The target is an ArpU family phage packaging/lysis transcriptional regulator from Enterococcus, possibly a single domain of the protein. Its site combines a helical surface, where hydrophobic and charged side chains lie close together, with adjoining loops and aromatic residues from both ends of the chain.

Target sequence: MLQFDYDKKQTQKNVKDFLRYGRKIRNMYQSSLSIRSSSNYSLAPSYGNGGHSDRVERAAMIRIEAQEEWKEIEAALNLMNDPNKTIIKQKFLSSDIPSDIECYMEMGLSSSAYYRLVPKALEEFAFCYRGGELVAWTY

The starting design is a helical minibinder of 83 residues: MSEEIKKAIEIIKGLIDKLESLLSDEEGDPDEVHFNLALNFAMLYQIVKEADPEFEEEALEVFASGDPEKMRAFLEKLEEAIS

Computed backbone of the complex, before any changes:
């Protein structure tokens, strides 16, 4: 018997919590790809002095960090197979989270198949993200 | 380093054989085979990282390739290193 079992429910929770953060990373990265007027750099009023320069520098650092984190999420998704990859993208990473019914209807899955797959999709993401970093290993 | 790594290697070898068999006749569930490959590679990463970290990065690249021949070659290389 292997001594490296894992806690399925804790692993699923770790992934859900992480993907809540991942939606924010995706939005920040997509915003950094947009070429718009200076409106993105004027999100908050400056209190004077060099505040404008600091806002631009901070925004650029946030975009670089978001891009790096999003690359790791994309790498994990690329290691996943469908339908589990699609569940993660639509149900956990969409900017507007669909209902479960909308999700499985669009995927062409029965409700019973979908609900069996959701926990497995969370676990598969955990296996694929940074070599298992989100997995709650036991001994 | 040792018996756990050897067990993981044997499990992964069986999963690779099963994946290749599924590609030829489409019976069975290739998604279940992939799920178990991902799990066992994740366990291998944790074990290898603790015992011999030079293999961790190679293991990730090999799994990402999706290539059964590269996976087998890597596992045989790892087996030689731990024997």
């Amino acid at each position: 018997m292997l001594q490296f079992d894992y806690d399925k429910k804790q692993t699923q929770k770790n992934v859900k919590d992480f993907l809540r953060y991942g939606r924010k990373i995706r939005n920040m990265y997509q915003s950094s790809l947009s070429i718009r007027s200076s409106s993105n750099y004027s999100l908050a009023p400056s209190y004077g002095n060099g505040g404008h320069s600091d806002r631009v520098e901070r925004a650029a650092m946030i975009r670089i960090e978001a891009q790096e984190e999003w690359k790791e999420i994309e790498a994990a998704l690329n290691l996943m197979n469908d339908p589990n990859k699609t569940i993660i993208k639509q149900k956990f990473l969409s900017s507007d989270i669909p209902s479960d019914i909308e999700c499985y209807m669009e995927m062409g899955l029965s409700s019973s198949a979908y609900y069996r797959l959701v926990p497995k999709a969370l676990e598969e993401f955990a296996f694929c993200y940074r070599g298992g970093e989100l997995v709650a290993w036991t001994y | 380093m040792s018996e756990e790594i050897k067990k993981a290697i044997e499990i992964i070898k069986g999963l690779i054989d099963k994946l290749e068999s599924l590609l030829s006749d489409e019976e069975g569930d290739p998604d279940e085979v992939h799920f178990n490959l991902a799990l066992n590679f994740a366990m291998l990463y944790q074990i290898v990282k603790e015992a011999d970290p030079e293999f961790e990065e190679e293991a990730l690249e090999v799994f990402a390739s999706g290539d059964p021949e590269k996976m087998r070659a890597f596992l045989e290389k790892l087996e030689e290193a731990i024997s």

The binder's second helix supplies most of the starting interface, running from the target's Asn81 and Lys120, across Phe127, to Trp137 and Phe4. Every structure here is a prediction and every outcome is inferred from those structures, with nothing measured. Each round applies substitutions to the binder and compares the result with the best design so far.

Round 1 makes His34→Asn, which is predicted to be very harmful. In the second helix, His34 hydrogen bonds to the target's Leu79 backbone and Glu124 side chain while resting against Asn81. With asparagine, the complex cannot be modelled reliably. The shorter amide probably cannot match the reach and flat packing surface of the imidazole, and histidine stays.

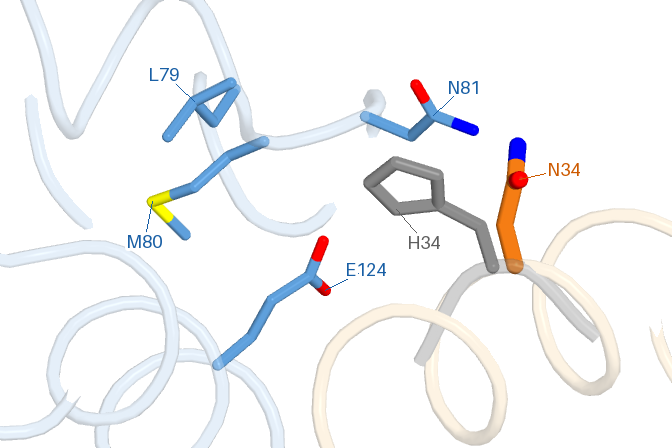
His34→Asn is overlaid on the earlier pose near target Leu79, Asn81 and Glu124, with the old side chain gray, the new one orange and the target's residues blue. The close-ups each come from a single predicted structure, whose polar contacts are dashed; only those that persist from model to model count as bonds in the text.

Round 2 tries Ala38→Met, and the variant is far superior by the score. Ala38, midway along the second helix, contacts target Phe127. Methionine keeps that contact and extends to Cys128, while binder Phe63 gains packing against target Gly131. A long, flexible, nonpolar side chain seems to fill space that alanine leaves empty. Met38 is carried forward.

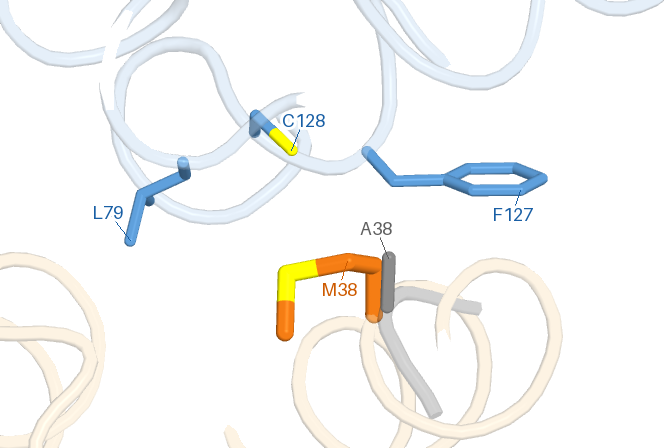
Ala38→Met is shown with target Leu79, Phe127 and Cys128.

In round 3, Asp31→Tyr + Leu39→Lys + Gly66→Lys is predicted to be harmful. At the start of the second helix, Tyr31 exchanges aspartate's hydrogen bond to target Asn81 for one to Asn84 and spreads over Pro83, Leu117 and Lys120. Further along, Lys39 keeps leucine's contacts with target Tyr6 and Phe127 but loses Trp137. In the loop after the third helix, where glycine only grazes target Leu79, Lys66 packs against it and hydrogen bonds to Asn81 and the Asn78 backbone. Binder Phe63 loses target Gly131. The broader contacts do not explain the decline, and the set is discarded.

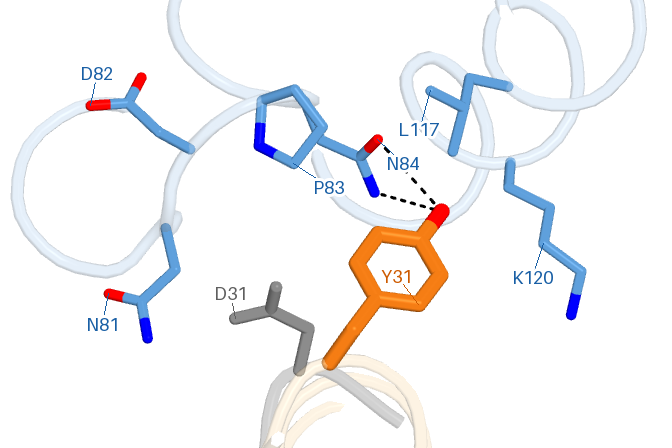
Asp31→Tyr is shown with target Asn81, Pro83, Asn84, Leu117 and Lys120.

Round 4 repeats His34→Asn, now with Met38 present, and the result is far inferior by the score. Here His34 bonds to the target's Leu79 backbone and lies against Asn81, and its replacement again leaves the binder's placement uncertain. The added packing from Met38 apparently cannot make up for the loss, so histidine is retained.

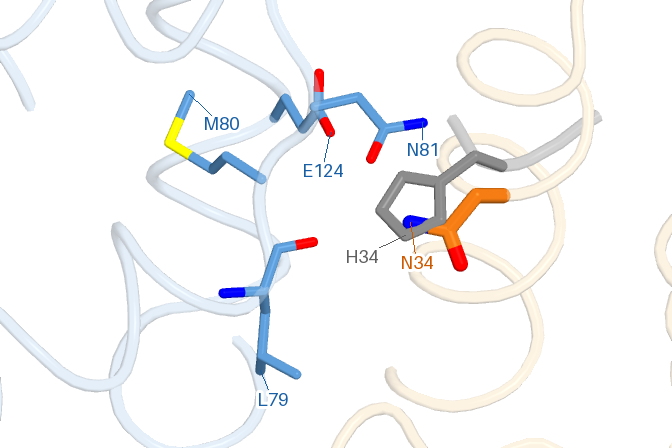
His34→Asn is laid onto the earlier pose beside target Leu79, Met80, Asn81 and Glu124.

Phe63→Val, in round 5, is predicted to be harmful. From the third helix, Phe63 covers target Leu79, Phe127 and Gly131, whereas valine only brushes Leu79. Binder Met38 picks up contact with that leucine, but this seems too little to replace the ring's coverage in the present arrangement. Phenylalanine stays.

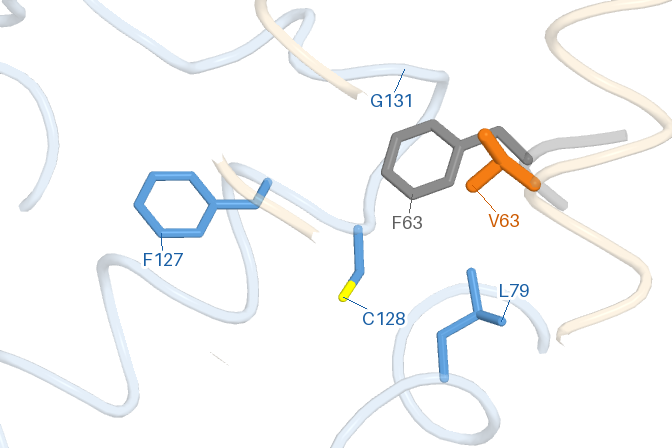
Phe63→Val is shown with target Leu79, Phe127, Cys128 and Gly131.

Round 6 introduces Gln46→Met, and the predicted harm is large. Near the end of the second helix, Gln46 packs against target Phe4 and Trp137 and hydrogen bonds to the Gly131 backbone. The methionine variant has no dependable bound structure. Methionine is similar in length but lacks the amide, which suggests that this position needs hydrogen bonding as well as packing. Glutamine is kept.

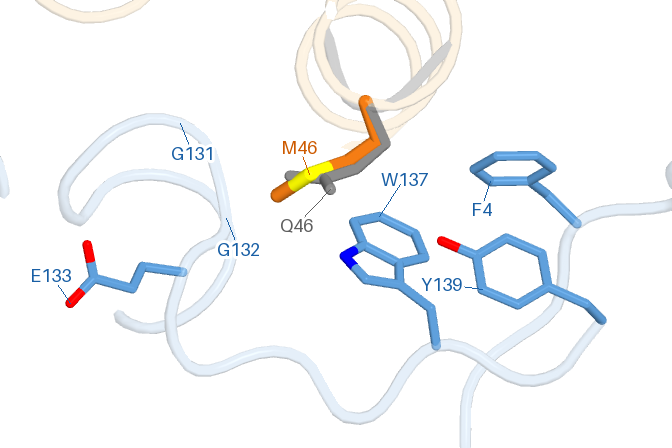
Gln46→Met is placed on the earlier pose among target Phe4, Gly131, Trp137 and Tyr139.

With Met43→Phe, round 7 gives a design that is inferior by the score. Met43, in the second helix, lies against target Phe4 and Trp137. Phenylalanine keeps both and adds Leu2 and Tyr139, while binder Phe63 gains target Cys128. The contacts alone do not account for the outcome, though a rigid ring may fit among these aromatics less comfortably than a flexible chain. Methionine remains.

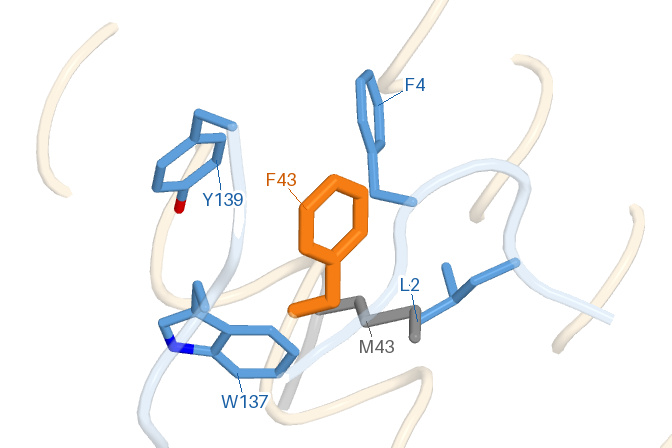
Met43→Phe is shown with target Leu2, Phe4, Trp137 and Tyr139.

Round 8 combines Glu4→Tyr + Asp31→Gln + Phe35→Tyr + Leu60→Thr and is predicted to be strongly harmful. In the first helix, position 4 moves its contact from target Met1 and Leu2 to Phe4. Gln31 bonds to the target's Asp82 backbone in place of Asn81. Tyr35, in the second helix, keeps phenylalanine's packing on target Lys120, Glu124 and Phe127 and now hydrogen bonds to Glu123. Thr60, in the third helix, gives up leucine's faint contact with target Arg130 and Gly131. Binder Phe63 gains target Cys128, but Met38 loses Phe127. That loss of central packing may matter, although it cannot be traced to one substitution. None is kept.

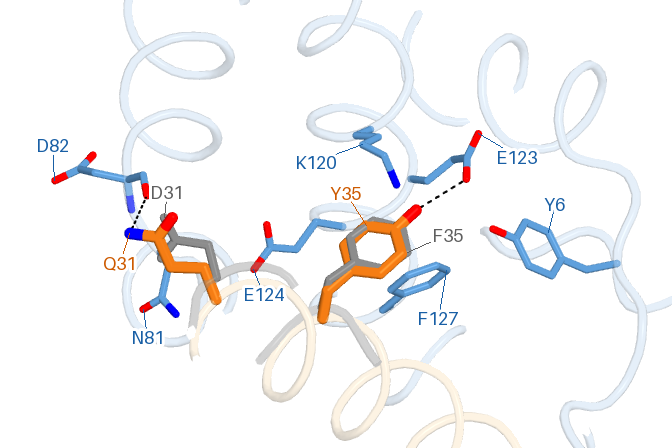
Phe35→Tyr + Asp31→Gln is shown with target Asn81, Asp82, Lys120, Glu123, Glu124 and Phe127.

Round 9 makes Asp31→Tyr + Tyr45→His + Met71→Arg, which is predicted to be helpful. Tyr31 again trades the bond to target Asn81 for one to Asn84, its ring covering Pro83, Leu117 and Lys120. In the second helix, His45 preserves tyrosine's packing on target Gly131 and adds a hydrogen bond to its backbone. Arg71, in the fourth helix, grazes target Leu79, where methionine has no consistent contact. Binder Gln46 switches its hydrogen bond from target Gly131 to Tyr139, binder Glu50 also bonds to Tyr139, and binder Phe63 leaves Gly131. Wider coverage and rearranged hydrogen bonds plausibly help, but the credit belongs to the group, and all three are carried forward.

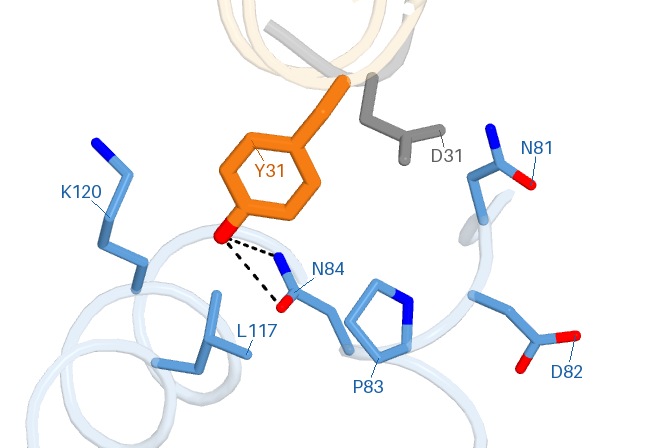
Asp31→Tyr appears beside target Asn81, Pro83, Asn84, Leu117 and Lys120.

Round 10, Glu4→Met + Met43→Ile + Leu44→Phe + Arg71→Gln, is far inferior by the score. No trustworthy complex emerges. Beforehand, Glu4 and Arg71 only skim target Leu2 and Leu79, respectively, and Leu44 in the second helix has no stable target contact. Met43 packs against target Leu2, Phe4 and Trp137, so branched isoleucine is one suspect, though a bulky Phe44 could also disturb the binder's own packing. The set is dropped.

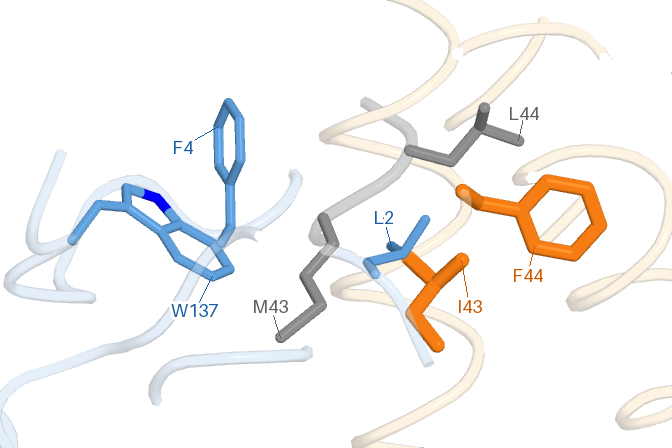
Met43→Ile + Leu44→Phe is overlaid on the earlier pose near target Leu2, Phe4 and Trp137.

Round 11 returns to Phe63→Val, which is predicted to be harmless, leaving the score about level. Phe63 now packs only on target Leu79, and valine does the same. Binder Ala8 and Met43 lose target Leu2, and Gln46 loses its bond to target Tyr139. The contrast with round 5 suggests that the ring matters less once it no longer covers target Phe127 and Gly131. The best design so far is unchanged.

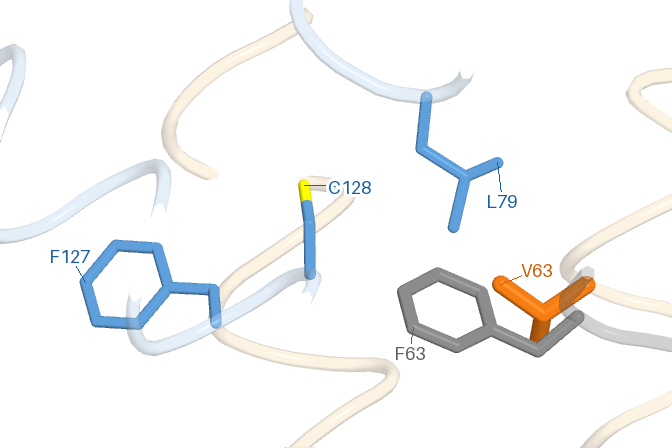
Phe63→Val appears with target Leu79, Phe127 and Cys128.

In round 12, Ala8→Met + Ala42→Lys + Phe63→Met + Gly66→Phe is predicted to do great harm. The binder no longer has a reliable position on the target. Before the change, Ala8 in the first helix contacts target Leu2, Phe63 and Gly66 border target Leu79, and Ala42 in the second helix fits against target Phe127 and Trp137. A long, charged lysine may well be hard to accommodate between those rings, but it is not tested alone. All four are rejected.

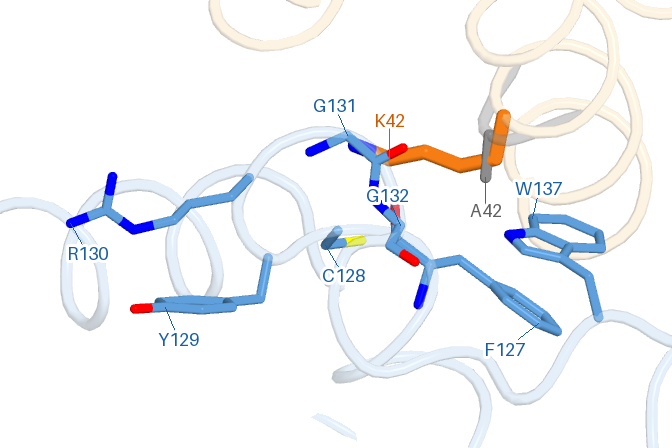
Ala42→Lys is laid onto the earlier pose near target Phe127, Gly131 and Trp137.

Round 13 applies Tyr31→Met + Glu32→Lys + Phe35→Leu + Ile47→Arg, and the variant is greatly inferior by the score. Its bound arrangement is uncertain, so only the earlier contacts offer clues. Met31 cannot reproduce tyrosine's hydrogen bond to target Asn84, and Lys32 puts a like charge where glutamate forms a salt bridge with target Lys120. Leu35 removes the ring lying across target Lys120, Glu123, Glu124 and Phe127, while Arg47 brings charge to a nonpolar contact with target Phe4. Any of these second-helix changes could contribute, and none is retained.

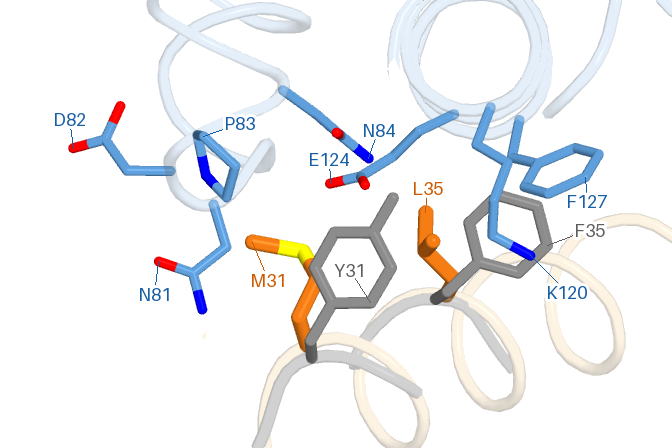
Tyr31→Met + Phe35→Leu is placed on the earlier pose beside target Pro83, Asn84, Lys120, Glu124 and Phe127.

Round 14 tests Glu4→Ala + Leu39→Lys + Phe63→Val + Gly66→Lys, and the result is superior by the score. Ala4 gives up a marginal contact with target Leu2, and Val63 maintains packing on target Leu79. Lys39 loses target Trp137 but holds Tyr6 and Phe127, presumably through the nonpolar part of its chain. Lys66 reaches further than glycine, packing on target Leu79 and bonding to the Asn78 backbone. Binder Ile11 gains target Phe4 and Gln46 gains a hydrogen bond to target Trp137, while Ala8 and Met43 lose target Leu2. Both lysines also belong to the inferior variant of round 3, so their value may depend on the surrounding residues. All four substitutions are carried forward.

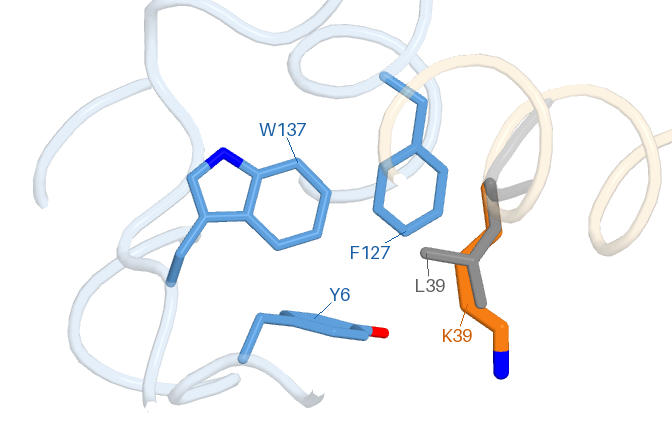
Leu39→Lys is shown with target Tyr6, Phe127 and Trp137.

Round 15 brings Leu15→Ile + Glu32→Asp + Met38→Gly + Leu60→Phe, predicted to be severely harmful. The complex cannot be placed with confidence. Leu15 in the first helix has only slight contact with target Phe4, as does Leu60 with target Arg130 and Gly131. Asp32 shortens the side chain that pairs with target Lys120. Gly38 removes the packing on target Phe127 and Cys128 and may weaken the helix, making it a likely contributor in light of round 2. The set is discarded.

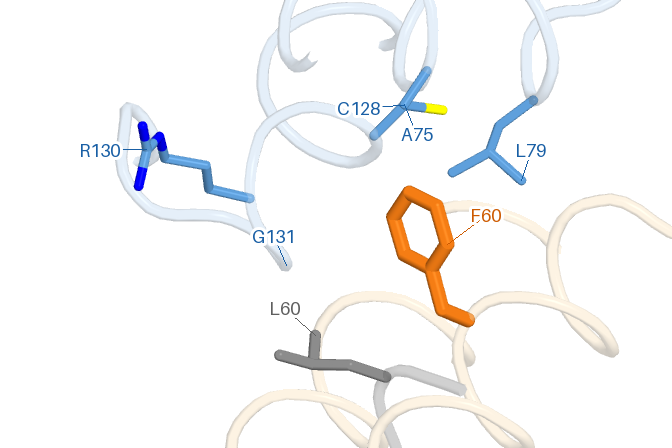
Leu60→Phe is shown with target Ala75, Leu79, Cys128, Arg130 and Gly131.

The variant in round 16, Tyr31→His + Glu32→Gln + Met43→Val + Lys66→Tyr, is far inferior by the score. His31 keeps the bond to target Asn84 but loses Pro83, Leu117 and Lys120, and neutral Gln32 forfeits the salt bridge. Val43 still meets target Phe4 and Trp137, while Tyr66 loses lysine's hold on target Asn78 and Leu79. The binder shifts, parting its His34 from target Glu124, its Met38 from target Phe127 and its Gln46 from target Phe4. Weakening several peripheral contacts together may have unseated the central helix, and none of these substitutions is kept.

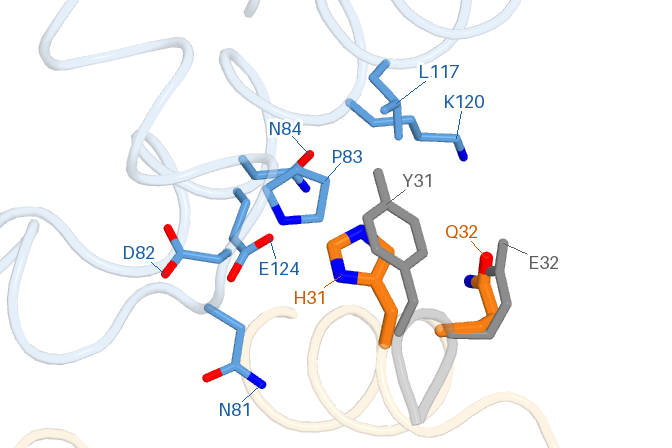
Tyr31→His + Glu32→Gln is shown with target Pro83, Asn84, Leu117, Lys120 and Glu124.

For round 17, Leu15→Phe + His34→Lys + Phe35→Tyr + Gln46→Asp is predicted to be very harmful. The model yields no convincing complex. Leu15 is marginal to the interface and Tyr35 preserves an aromatic ring, but the other two changes strike positions already seen to be sensitive. Lysine lacks the ring with which His34 bridges target Leu79 and Glu124. Aspartate is shorter than Gln46 and brings charge to its contacts with target Phe4, Trp137 and Tyr139. These are plausible causes, though not separable, and the set is dropped.

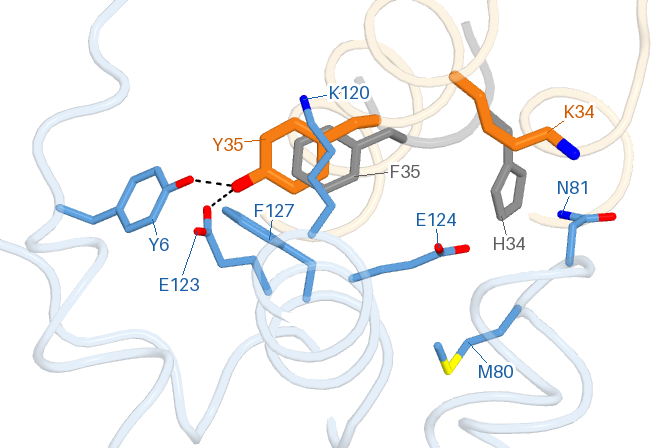
Phe35→Tyr + His34→Lys is overlaid on the earlier pose near target Asn81, Lys120, Glu123, Glu124 and Phe127.

Round 18 makes Tyr31→Asp + Ile47→Val + Val63→Leu, which proves much inferior by the score. Val47 and Leu63 preserve packing on target Phe4 and Leu79, respectively. Asp31 abandons tyrosine's patch around target Pro83 and Asn84 and only brushes Asn81 and Asp82. Binder Lys7 gains target Met1, but Ile11 loses target Phe4, and the hydrogen bonds from His34 to target Glu124 and from Gln46 to target Trp137 disappear. Removing tyrosine is the most visible change, although the other two may share responsibility. None is adopted.

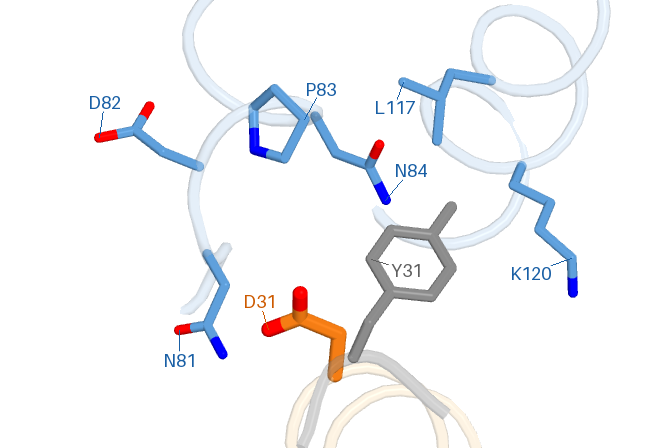
Tyr31→Asp is shown with target Asn81, Asp82, Pro83, Asn84, Leu117 and Lys120.

The best design overall comes from round 14 and carries Glu4→Ala + Asp31→Tyr + Ala38→Met + Leu39→Lys + Tyr45→His + Phe63→Val + Gly66→Lys + Met71→Arg. It is far superior to the start by the score, and its interface is predicted with confidence.

Final sequence: MSEAIKKAIEIIKGLIDKLESLLSDEEGDPYEVHFNLMKNFAMLHQIVKEADPEFEEEALEVVASKDPEKRRAFLEKLEEAIS

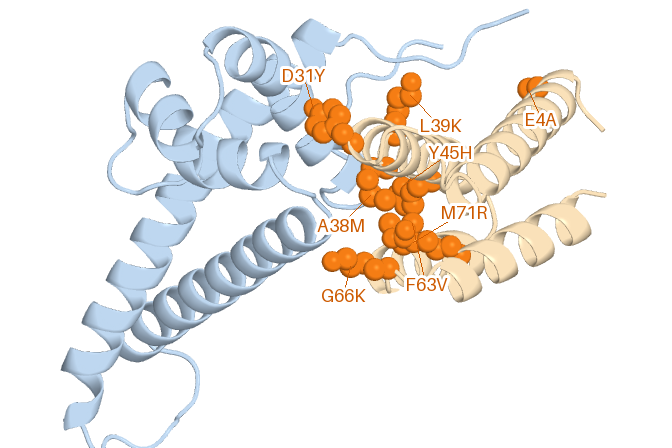
The whole final complex is shown with the target pale blue, the binder pale orange and the side chains that differ from the start as orange spheres.

The predictions favor a binder that lays one helix across target Phe127 and secures it with hydrogen bonds on either side. Single substitutions give the clearest guidance. Position 38 favors a long, flexible, nonpolar methionine against target Phe127 and Cys128. Position 34 favors histidine at the target's Leu79 backbone and Glu124, and position 46 favors glutamine, which can both pack and hydrogen bond around target Trp137. At position 43, methionine suits target Phe4 and Trp137 better than phenylalanine does.

Evidence from grouped substitutions is less certain. It favors tyrosine at binder position 31 over target Pro83 and Asn84, glutamate at 32 opposite target Lys120, phenylalanine at 35, a small residue at 42, histidine at 45 beside target Gly131 and a nonpolar residue at 47 against target Phe4. Lysines at 39 and 66 and valine at 63 work in the final combination but appear to depend on context. The predictions argue against shortening the side chain at 34, removing the amide at 46, stripping packing from 38, placing bulk or charge at 42, and treating additional contacts as proof of a better fit.